Q: What is the target, and where is its site?

A: It is a RelE/ParE family toxin from a type II toxin-antitoxin system of Cytophagales, possibly one domain of the protein. The site spans an N-terminal strand and the helices that follow it.

Q: Here is the target: MNYDVILSDGFKRKFKSLSKKYRSLNGELAELISSLEENPNQGTSLGQRCYKIRLSIRSKSTGKSGGARIITYVVTEDEQVILLTIYDKKDKANLEPGELDQLLNDSAE

And the starting binder, a nanobody numbered sequentially along its chain: QVQLQESGGGTVQPGGSLKLSCSAAPESFSSLQTMGWFRQAPGQEREFVAGIFLDLGITYYADSVKGRFTISRDNAMNAVYLQMNSVKAEDTAVYYCAARLTYSSGLGGPGKAYWGQGTQVTVSS

Modelled complex:
């Protein structure tokens, strides 16, 4: 049983910004989407059927890995996983209080 | 249902070029998230060639065609194109356009996408 992957508008905007800094990000997202279709419950649970997934990204100049975080929401009744947001761990350590609820409300469309 | 219309197939000499096109009705095209091309040679499984995440503009390619093929989109014509350059005998196949309402790396296979009927590309001297 394969899940459909949905990218929220907020995710798309943030992804476009980050992809300008990290050339490997496009490939990493494509691989993650394929993996989520088979296994939607990846990463650390945040509650409310949301997960935090760590994504390796590579610097253009050094080849060394950095880290991005993707927040997902799994809708088992619809067999969908929604990518809510993405951020660079250097810019943001954790979601702020209430931020998960806001992301979920914004994705309800 | 999404209806895909392919065109541009034909016979081309080794080293030559050919451009494939795949279009959909405007209302269908606006809802698509991923489009791409697969190919199938006689006696082989259908294999991924190239794809594009339409909203993001991200293109990705099978290793066997990198540097020779280019996928692009034309929102005015509600279409994607596969520009095939420096073609080789092993590029001979039926080429299928594929599209999805969701994002995919192209690993989903025939049952997970809308498919065109296919267009034959023959590379012969």
């Amino acid at each position: 049983m394969n899940y459909d992957v949905i990218l929220s508008d907020g995710f798309k905007r943030k992804f476009k910004s980050l992809s300008k800094k990290y050339r490997s990000l496009n490939g990493e997202l494509a691989e993650l989407i394929s993996s989520l279709e088979e296994n939607p419950n990846q990463g650390t649970s945040l509650g409310q059927r949301c997960y935090k997934i760590r994504l390796s990204i590579r610097s253009k100049s050094t080849g060394k890995s950095g880290g991005a975080r993707i927040i997902t929401y799994v809708v088992t009744e619809d067999e969908q996983v929604i990518l809510l947001t993405i951020y660079d761990k250097k810019d943001k350590a954790n979601l702020e209080p209430g931020e998960l609820d806001q992301l979920l409300n914004d994705s309800a469309e | 249902q999404v209806q895909l219309q392919e065109s541009g197939g034909g016979t081309v000499q080794p080293g030559g070029s050919l451009k494939l096109s795949c279009s959909a009705a405007p209302e269908s095209f606006s809802s698509l998230q991923t489009m791409g091309w697969f190919r199938q040679a006689p006696g082989q499984e259908r294999e991924f060639v190239a794809g594009i995440f339409l909203d993001l503009g991200i293109t990705y390619y099978a290793d066997s065609v990198k540097g020779r093929f280019t996928i692009s989109r034309d929102n005015a014509m509600n279409a994607v194109y596969l520009q095939m350059n420096s073609v080789k005998a092993e590029d001979t196949a039926v080429y299928y356009c594929a599209a999805r309402l969701t994002y995919s790396s192209g690993l989903g296979g025939p049952g997970k996408a809308y498919w065109g009927q296919g267009t034959q590309v023959t590379v012969s001297s």

How does it sit?

A: The binder's CDR2 lies against the target's helices, around K12, F15 and N26, while CDR3 follows the strand at D4, V5 and L7 and reaches across to A30 and E37. All structures and binding outcomes here are computational estimates, and none has been measured.

Q: Each mutation is made in the binder and compared with the baseline, the best design so far. What does Y103→H in CDR3 do?

A: It brings a predicted gain and becomes the baseline. Tyrosine packs on the target's L7 and K12 and forms a backbone hydrogen bond with V5. Histidine keeps the packing, though the bond is absent from this model. The smaller ring may fit better, but no new contact explains the improvement.

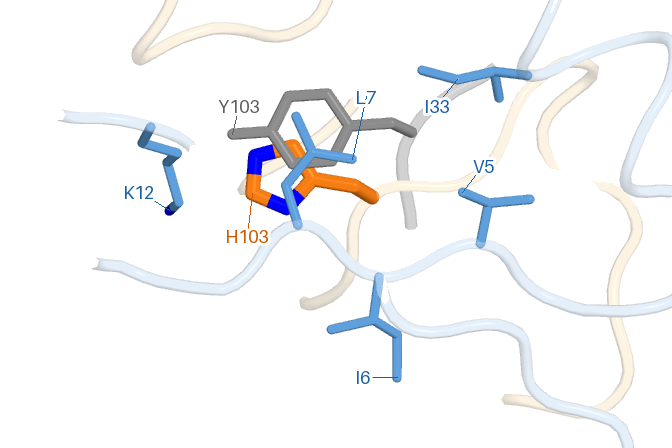
Y103→H beside target V5, L7 and K12, with the old side chain gray, the new one orange and target residues blue. Throughout, dashed lines are the polar contacts of just the one model drawn; the description keeps to bonds found in a majority of the models.

Q: What about S105→F, further along CDR3?

A: Predicted affinity rises sharply, and the mutation is carried forward. Phenylalanine preserves serine's backbone hydrogen bond to the target's E37 and adds packing on A30 and I33. The binder's Y60 also settles against the target's E31 and S34. The ring probably covers a nonpolar patch of helix that serine is too small to bury.

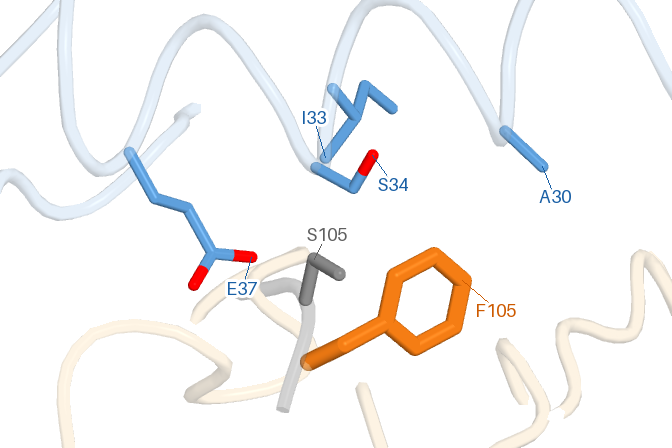
S105→F with target A30, I33, S34 and E37.

Q: With F105 in place, what happens on going back with H103→Y?

A: That gives a predicted loss, so histidine stays. In this background both residues hydrogen-bond through their backbone to the target's V5 and pack on L7. The preference for histidine holds, although the contacts still don't reveal why.

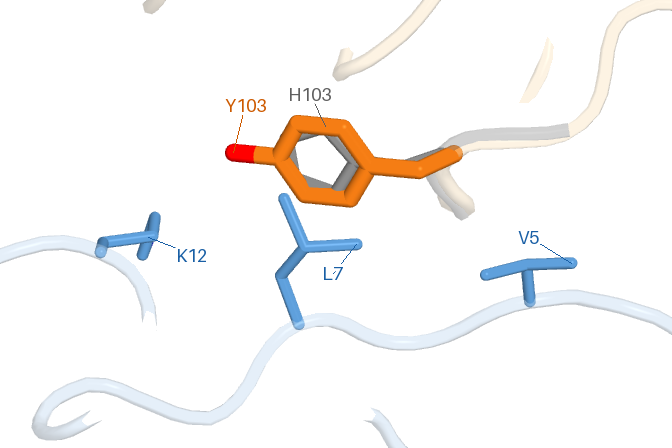
H103→Y with target V5, L7 and K12.

Q: And H103→T?

A: Threonine is predicted to be very damaging. It still touches the target's L7 and bonds to the backbone of V5, but histidine's backbone-to-backbone pairing is gone. The binder's Y60 also leaves the target's E31, and F105 leaves A30. A short, branched side chain may seat the loop differently from a flat ring, with effects that spread to the helix.

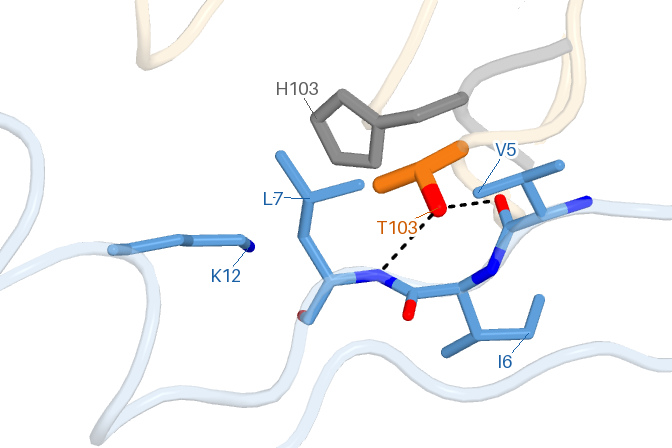
H103→T with target V5, I6, L7 and K12.

Q: How does I58→Y in CDR2 fare?

A: Predicted affinity falls steeply, and I58 is kept. Isoleucine packs on the target's F15, N26 and A30. Tyrosine holds the first two and hydrogen-bonds to S19, but gives up A30. The binder's L56, T102 and S104 pick up contacts, while Y60 loses the target's E31 and S34. The long ring seems to shift the binder at a cost that the new contacts don't repay.

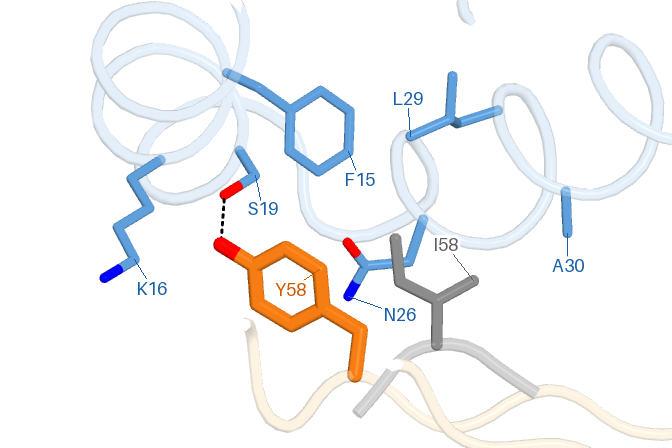
I58→Y with target F15, S19, N26 and A30.

Q: What does G109→S do in CDR3?

A: It is predicted to be tolerated, with essentially no change, so the baseline keeps glycine. Either residue only grazes the target's N2. The position appears to sit at the rim, where a small polar side chain has little to gain or disturb.

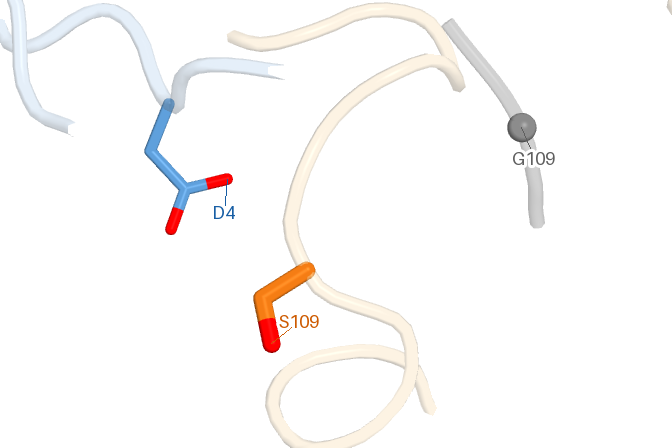
G109→S near target D4, with the old binder laid onto the new pose.

Q: What comes of F105→H?

A: A large predicted loss, which leaves F105 in place. Phenylalanine's contacts with the target's A30, I33 and E37 vanish. Histidine instead pairs with the backbone of V5 and packs on L7, as the binder's H103 does in the baseline. The binder's S104 gains a bond to the target's D4, and Y60 comes off the helix. This suggests that the loop slips along the strand when a polar ring replaces its hydrophobic anchor.

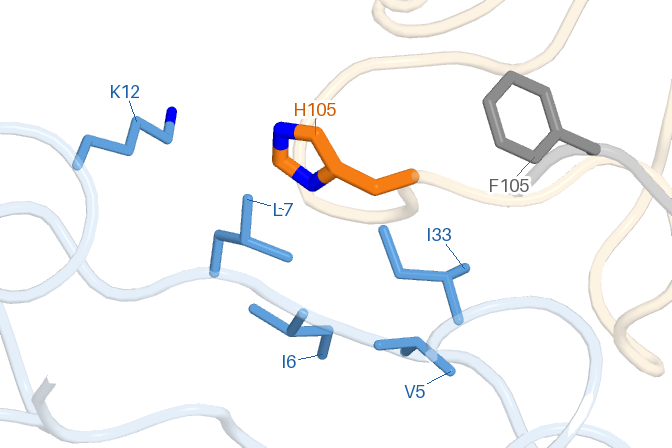
F105→H with target V5, L7 and I33, the old binder laid onto the new pose.

Q: How about I58→T?

A: Predicted affinity falls, and the variant is set aside. Threonine stays against the target's N26 and A30 and adds a hydrogen bond to N26. It loses isoleucine's contact with F15, which the binder's L56 now touches. The branched shape probably preserves part of the fit, but a hydroxyl seems a poor trade for nonpolar surface.

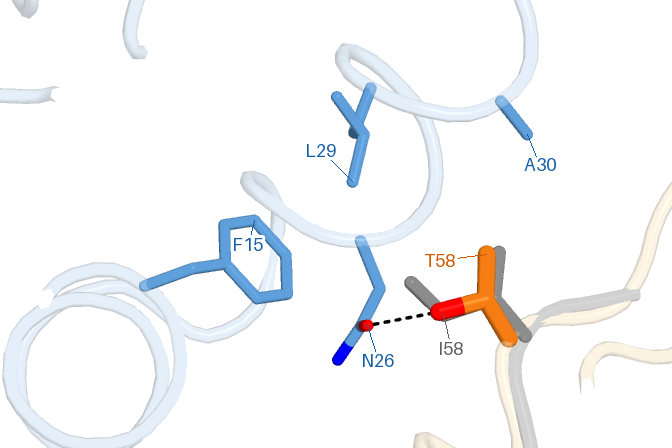
I58→T with target F15, N26 and A30.

Q: What is the result of S104→R in CDR3?

A: The predicted loss is severe, so serine remains. In the baseline it hydrogen-bonds to the backbone of the target's V5 and rests against E37. With arginine, no reliable binding pose emerges. Acidic target residues nearby might seem to invite a positive charge, but there is probably no room for so long a side chain.

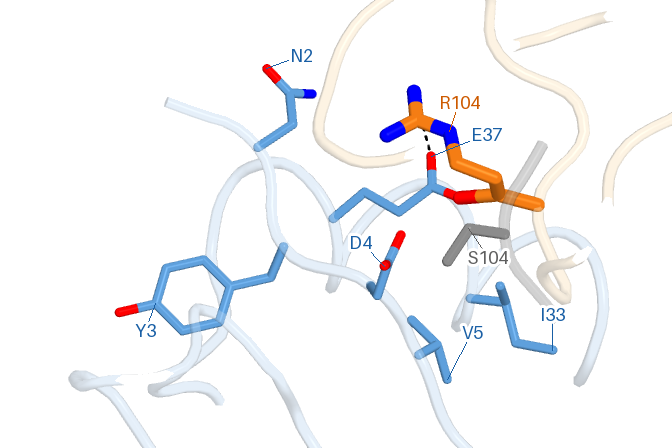
S104→R with target D4, V5, I33 and E37.

Q: And H103→S?

A: This is predicted to be highly damaging and is not adopted. Histidine pairs with the target's V5 and packs on L7, whereas the serine variant has no dependable pose to inspect. Together with threonine, it suggests that the position needs a ring's packing surface, with histidine suiting it better than the larger tyrosine.

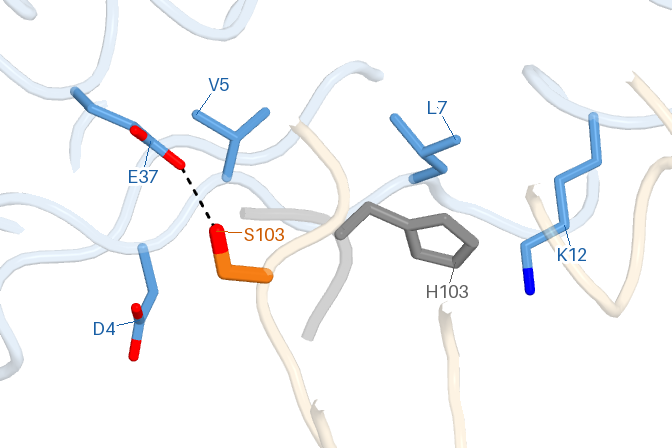
H103→S with target V5, L7 and K12.

Q: What does D55→N do in CDR2?

A: Predicted affinity drops sharply, and aspartate stays. D55 forms a salt bridge with the target's K12, while asparagine finds no lasting partner. The binder's T102 gains packing on the target's I6, and H103 bonds to the backbone of L7, without making up the difference. Since aspartate and asparagine are nearly the same shape, the missing charge is the likely cause.

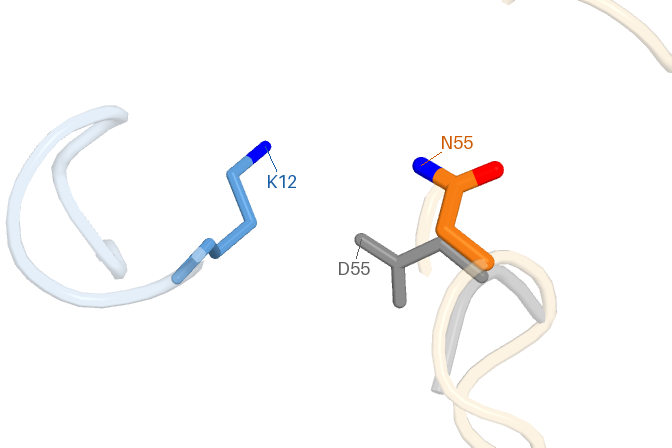
D55→N with target K12.

Q: What about I58→Q?

A: Glutamine produces a large predicted loss and is dropped. It packs on and hydrogen-bonds to the target's N26, but loses F15 and A30. The binder's L56 gains the target's K12 and S104 bonds to E37, while Y60 loses E31 and S34. Both longer replacements, tyrosine and glutamine, give up A30 and dislodge Y60, so compact, nonpolar branching appears to suit this spot.

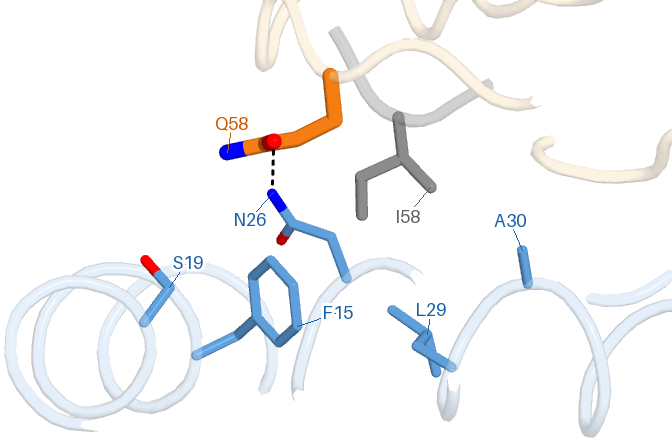
I58→Q with target F15, N26 and A30.

Q: How does F105→G turn out?

A: It is predicted to be very damaging, and the baseline keeps phenylalanine. Glycine only brushes the target's I33, S34 and E37, without the earlier packing or backbone bond. The binder's Y60 again leaves the helix, and T102 loses the target's D4. Removing the ring probably both uncovers the nonpolar patch and loosens the loop.

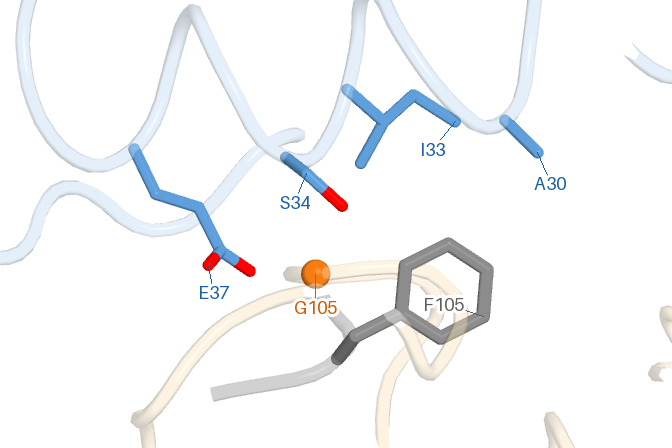
F105→G with target A30, I33, S34 and E37.

Q: And D55→W?

A: There is a predicted loss, smaller than with asparagine, so D55 is retained. Tryptophan replaces the salt bridge with packing on the target's L7, K12 and F15. The binder's L56 gains F15, and T102 and H103 gain the same contacts as in the asparagine variant. The broad ring may recover some of what the lost charge costs.

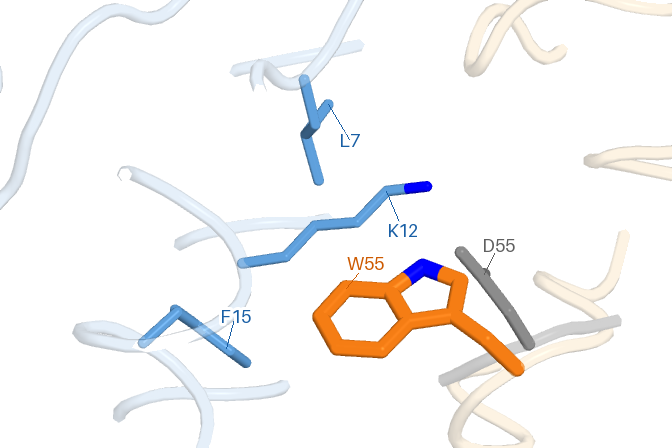
D55→W with target L7, K12 and F15.

Q: What happens with T102→K in CDR3?

A: Predicted affinity falls a long way, and threonine stays. T102 packs on the target's D4. Lysine could in principle pair with that aspartate, yet the variant has no trustworthy pose. Its length may disrupt the close approach of loop and strand, though there are no contacts to confirm this.

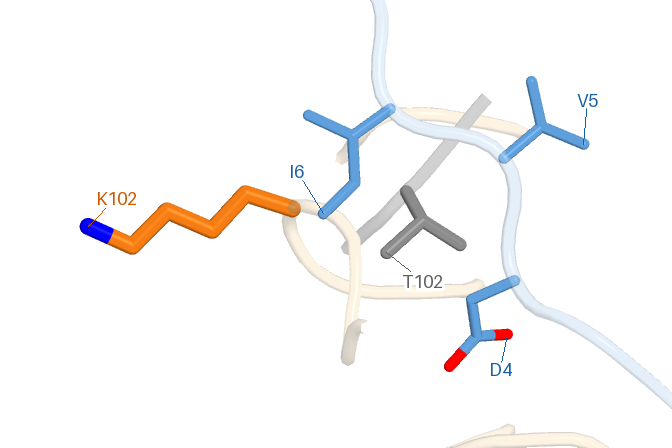
T102→K with target D4, V5 and I6, the variant laid onto the baseline's pose.

Q: How about S104→Y?

A: The variant shows a large predicted loss and is discarded. Serine fits against the target's V5 backbone and E37, but tyrosine, like arginine, leaves the binding pose uncertain. Two chemically different, bulky residues giving the same result points to size as the problem.

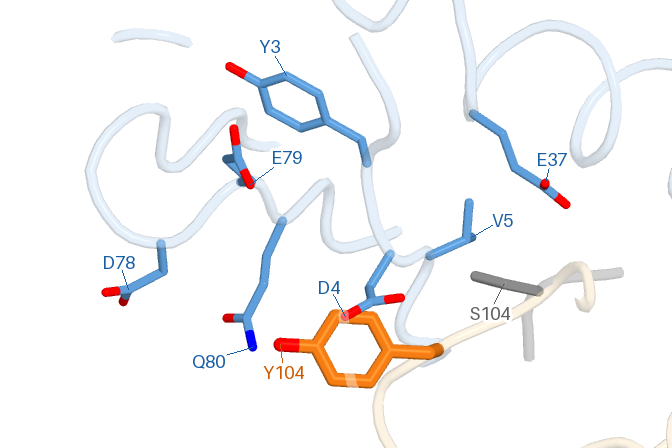
S104→Y with target D4, V5, E37 and E79, the variant laid onto the baseline's pose.

Q: What does Q33→R in CDR1 do?

A: It is predicted to be advantageous and joins the baseline. Glutamine hardly reaches the target's K12, and arginine puts a like charge near it, which would ordinarily be unfavorable. The binder's L56 gains packing on K12, but that also occurs in variants that fare poorly. The contacts do not account for this gain.

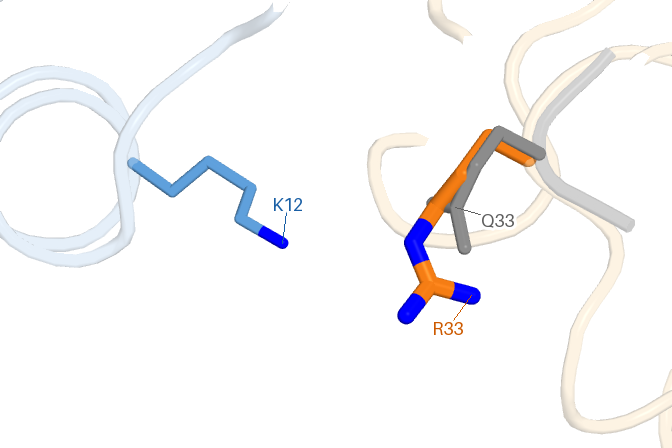
Q33→R with target K12.

Q: Which design is best overall?

A: The one carrying Q33→R, Y103→H and S105→F: QVQLQESGGGTVQPGGSLKLSCSAAPESFSSLRTMGWFRQAPGQEREFVAGIFLDLGITYYADSVKGRFTISRDNAMNAVYLQMNSVKAEDTAVYYCAARLTHSFGLGGPGKAYWGQGTQVTVSS

It shows a large predicted gain over the start, with a confidently modelled interface. Around its core contacts, the binder's Y60 hydrogen-bonds to the target's E31 and S34, K66 forms a salt bridge with E31, and R100 forms another with D4.

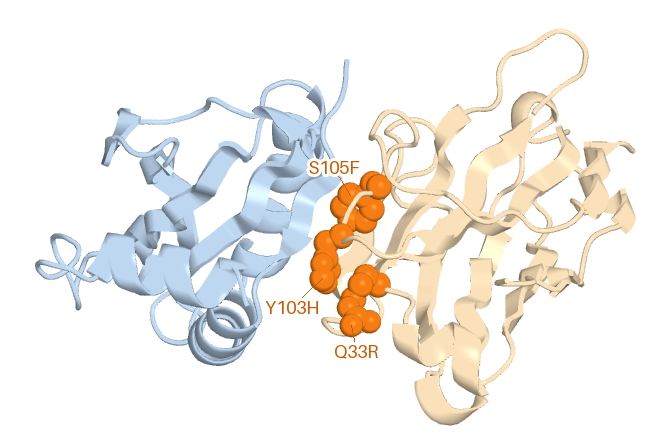
The final complex, with the target pale blue, the binder pale orange and side chains that differ from the start as orange spheres.

Q: So what does this target want from a binder?

A: The predictions favor a CDR3 that lies closely along the target's strand and anchors on the neighboring helix. That means phenylalanine at binder position 105 to cover the target's A30 and I33, histidine at 103 beside V5 and L7, and small residues at 102 and 104, here threonine and serine. In CDR2 they favor a negative charge at 55 for the target's K12, and compact, hydrophobic isoleucine at 58 against F15, N26 and A30, with the binder's Y60 left seated on the helix. Arginine at binder position 33 helps for unclear reasons, and 109 accepts glycine or serine.

They disfavor long or bulky side chains at binder positions 102 and 104, small ones at 103, a tiny or polar residue at 105, and removing the charge at 55. At 58, an added hydrogen bond is not predicted to repay lost hydrophobic packing.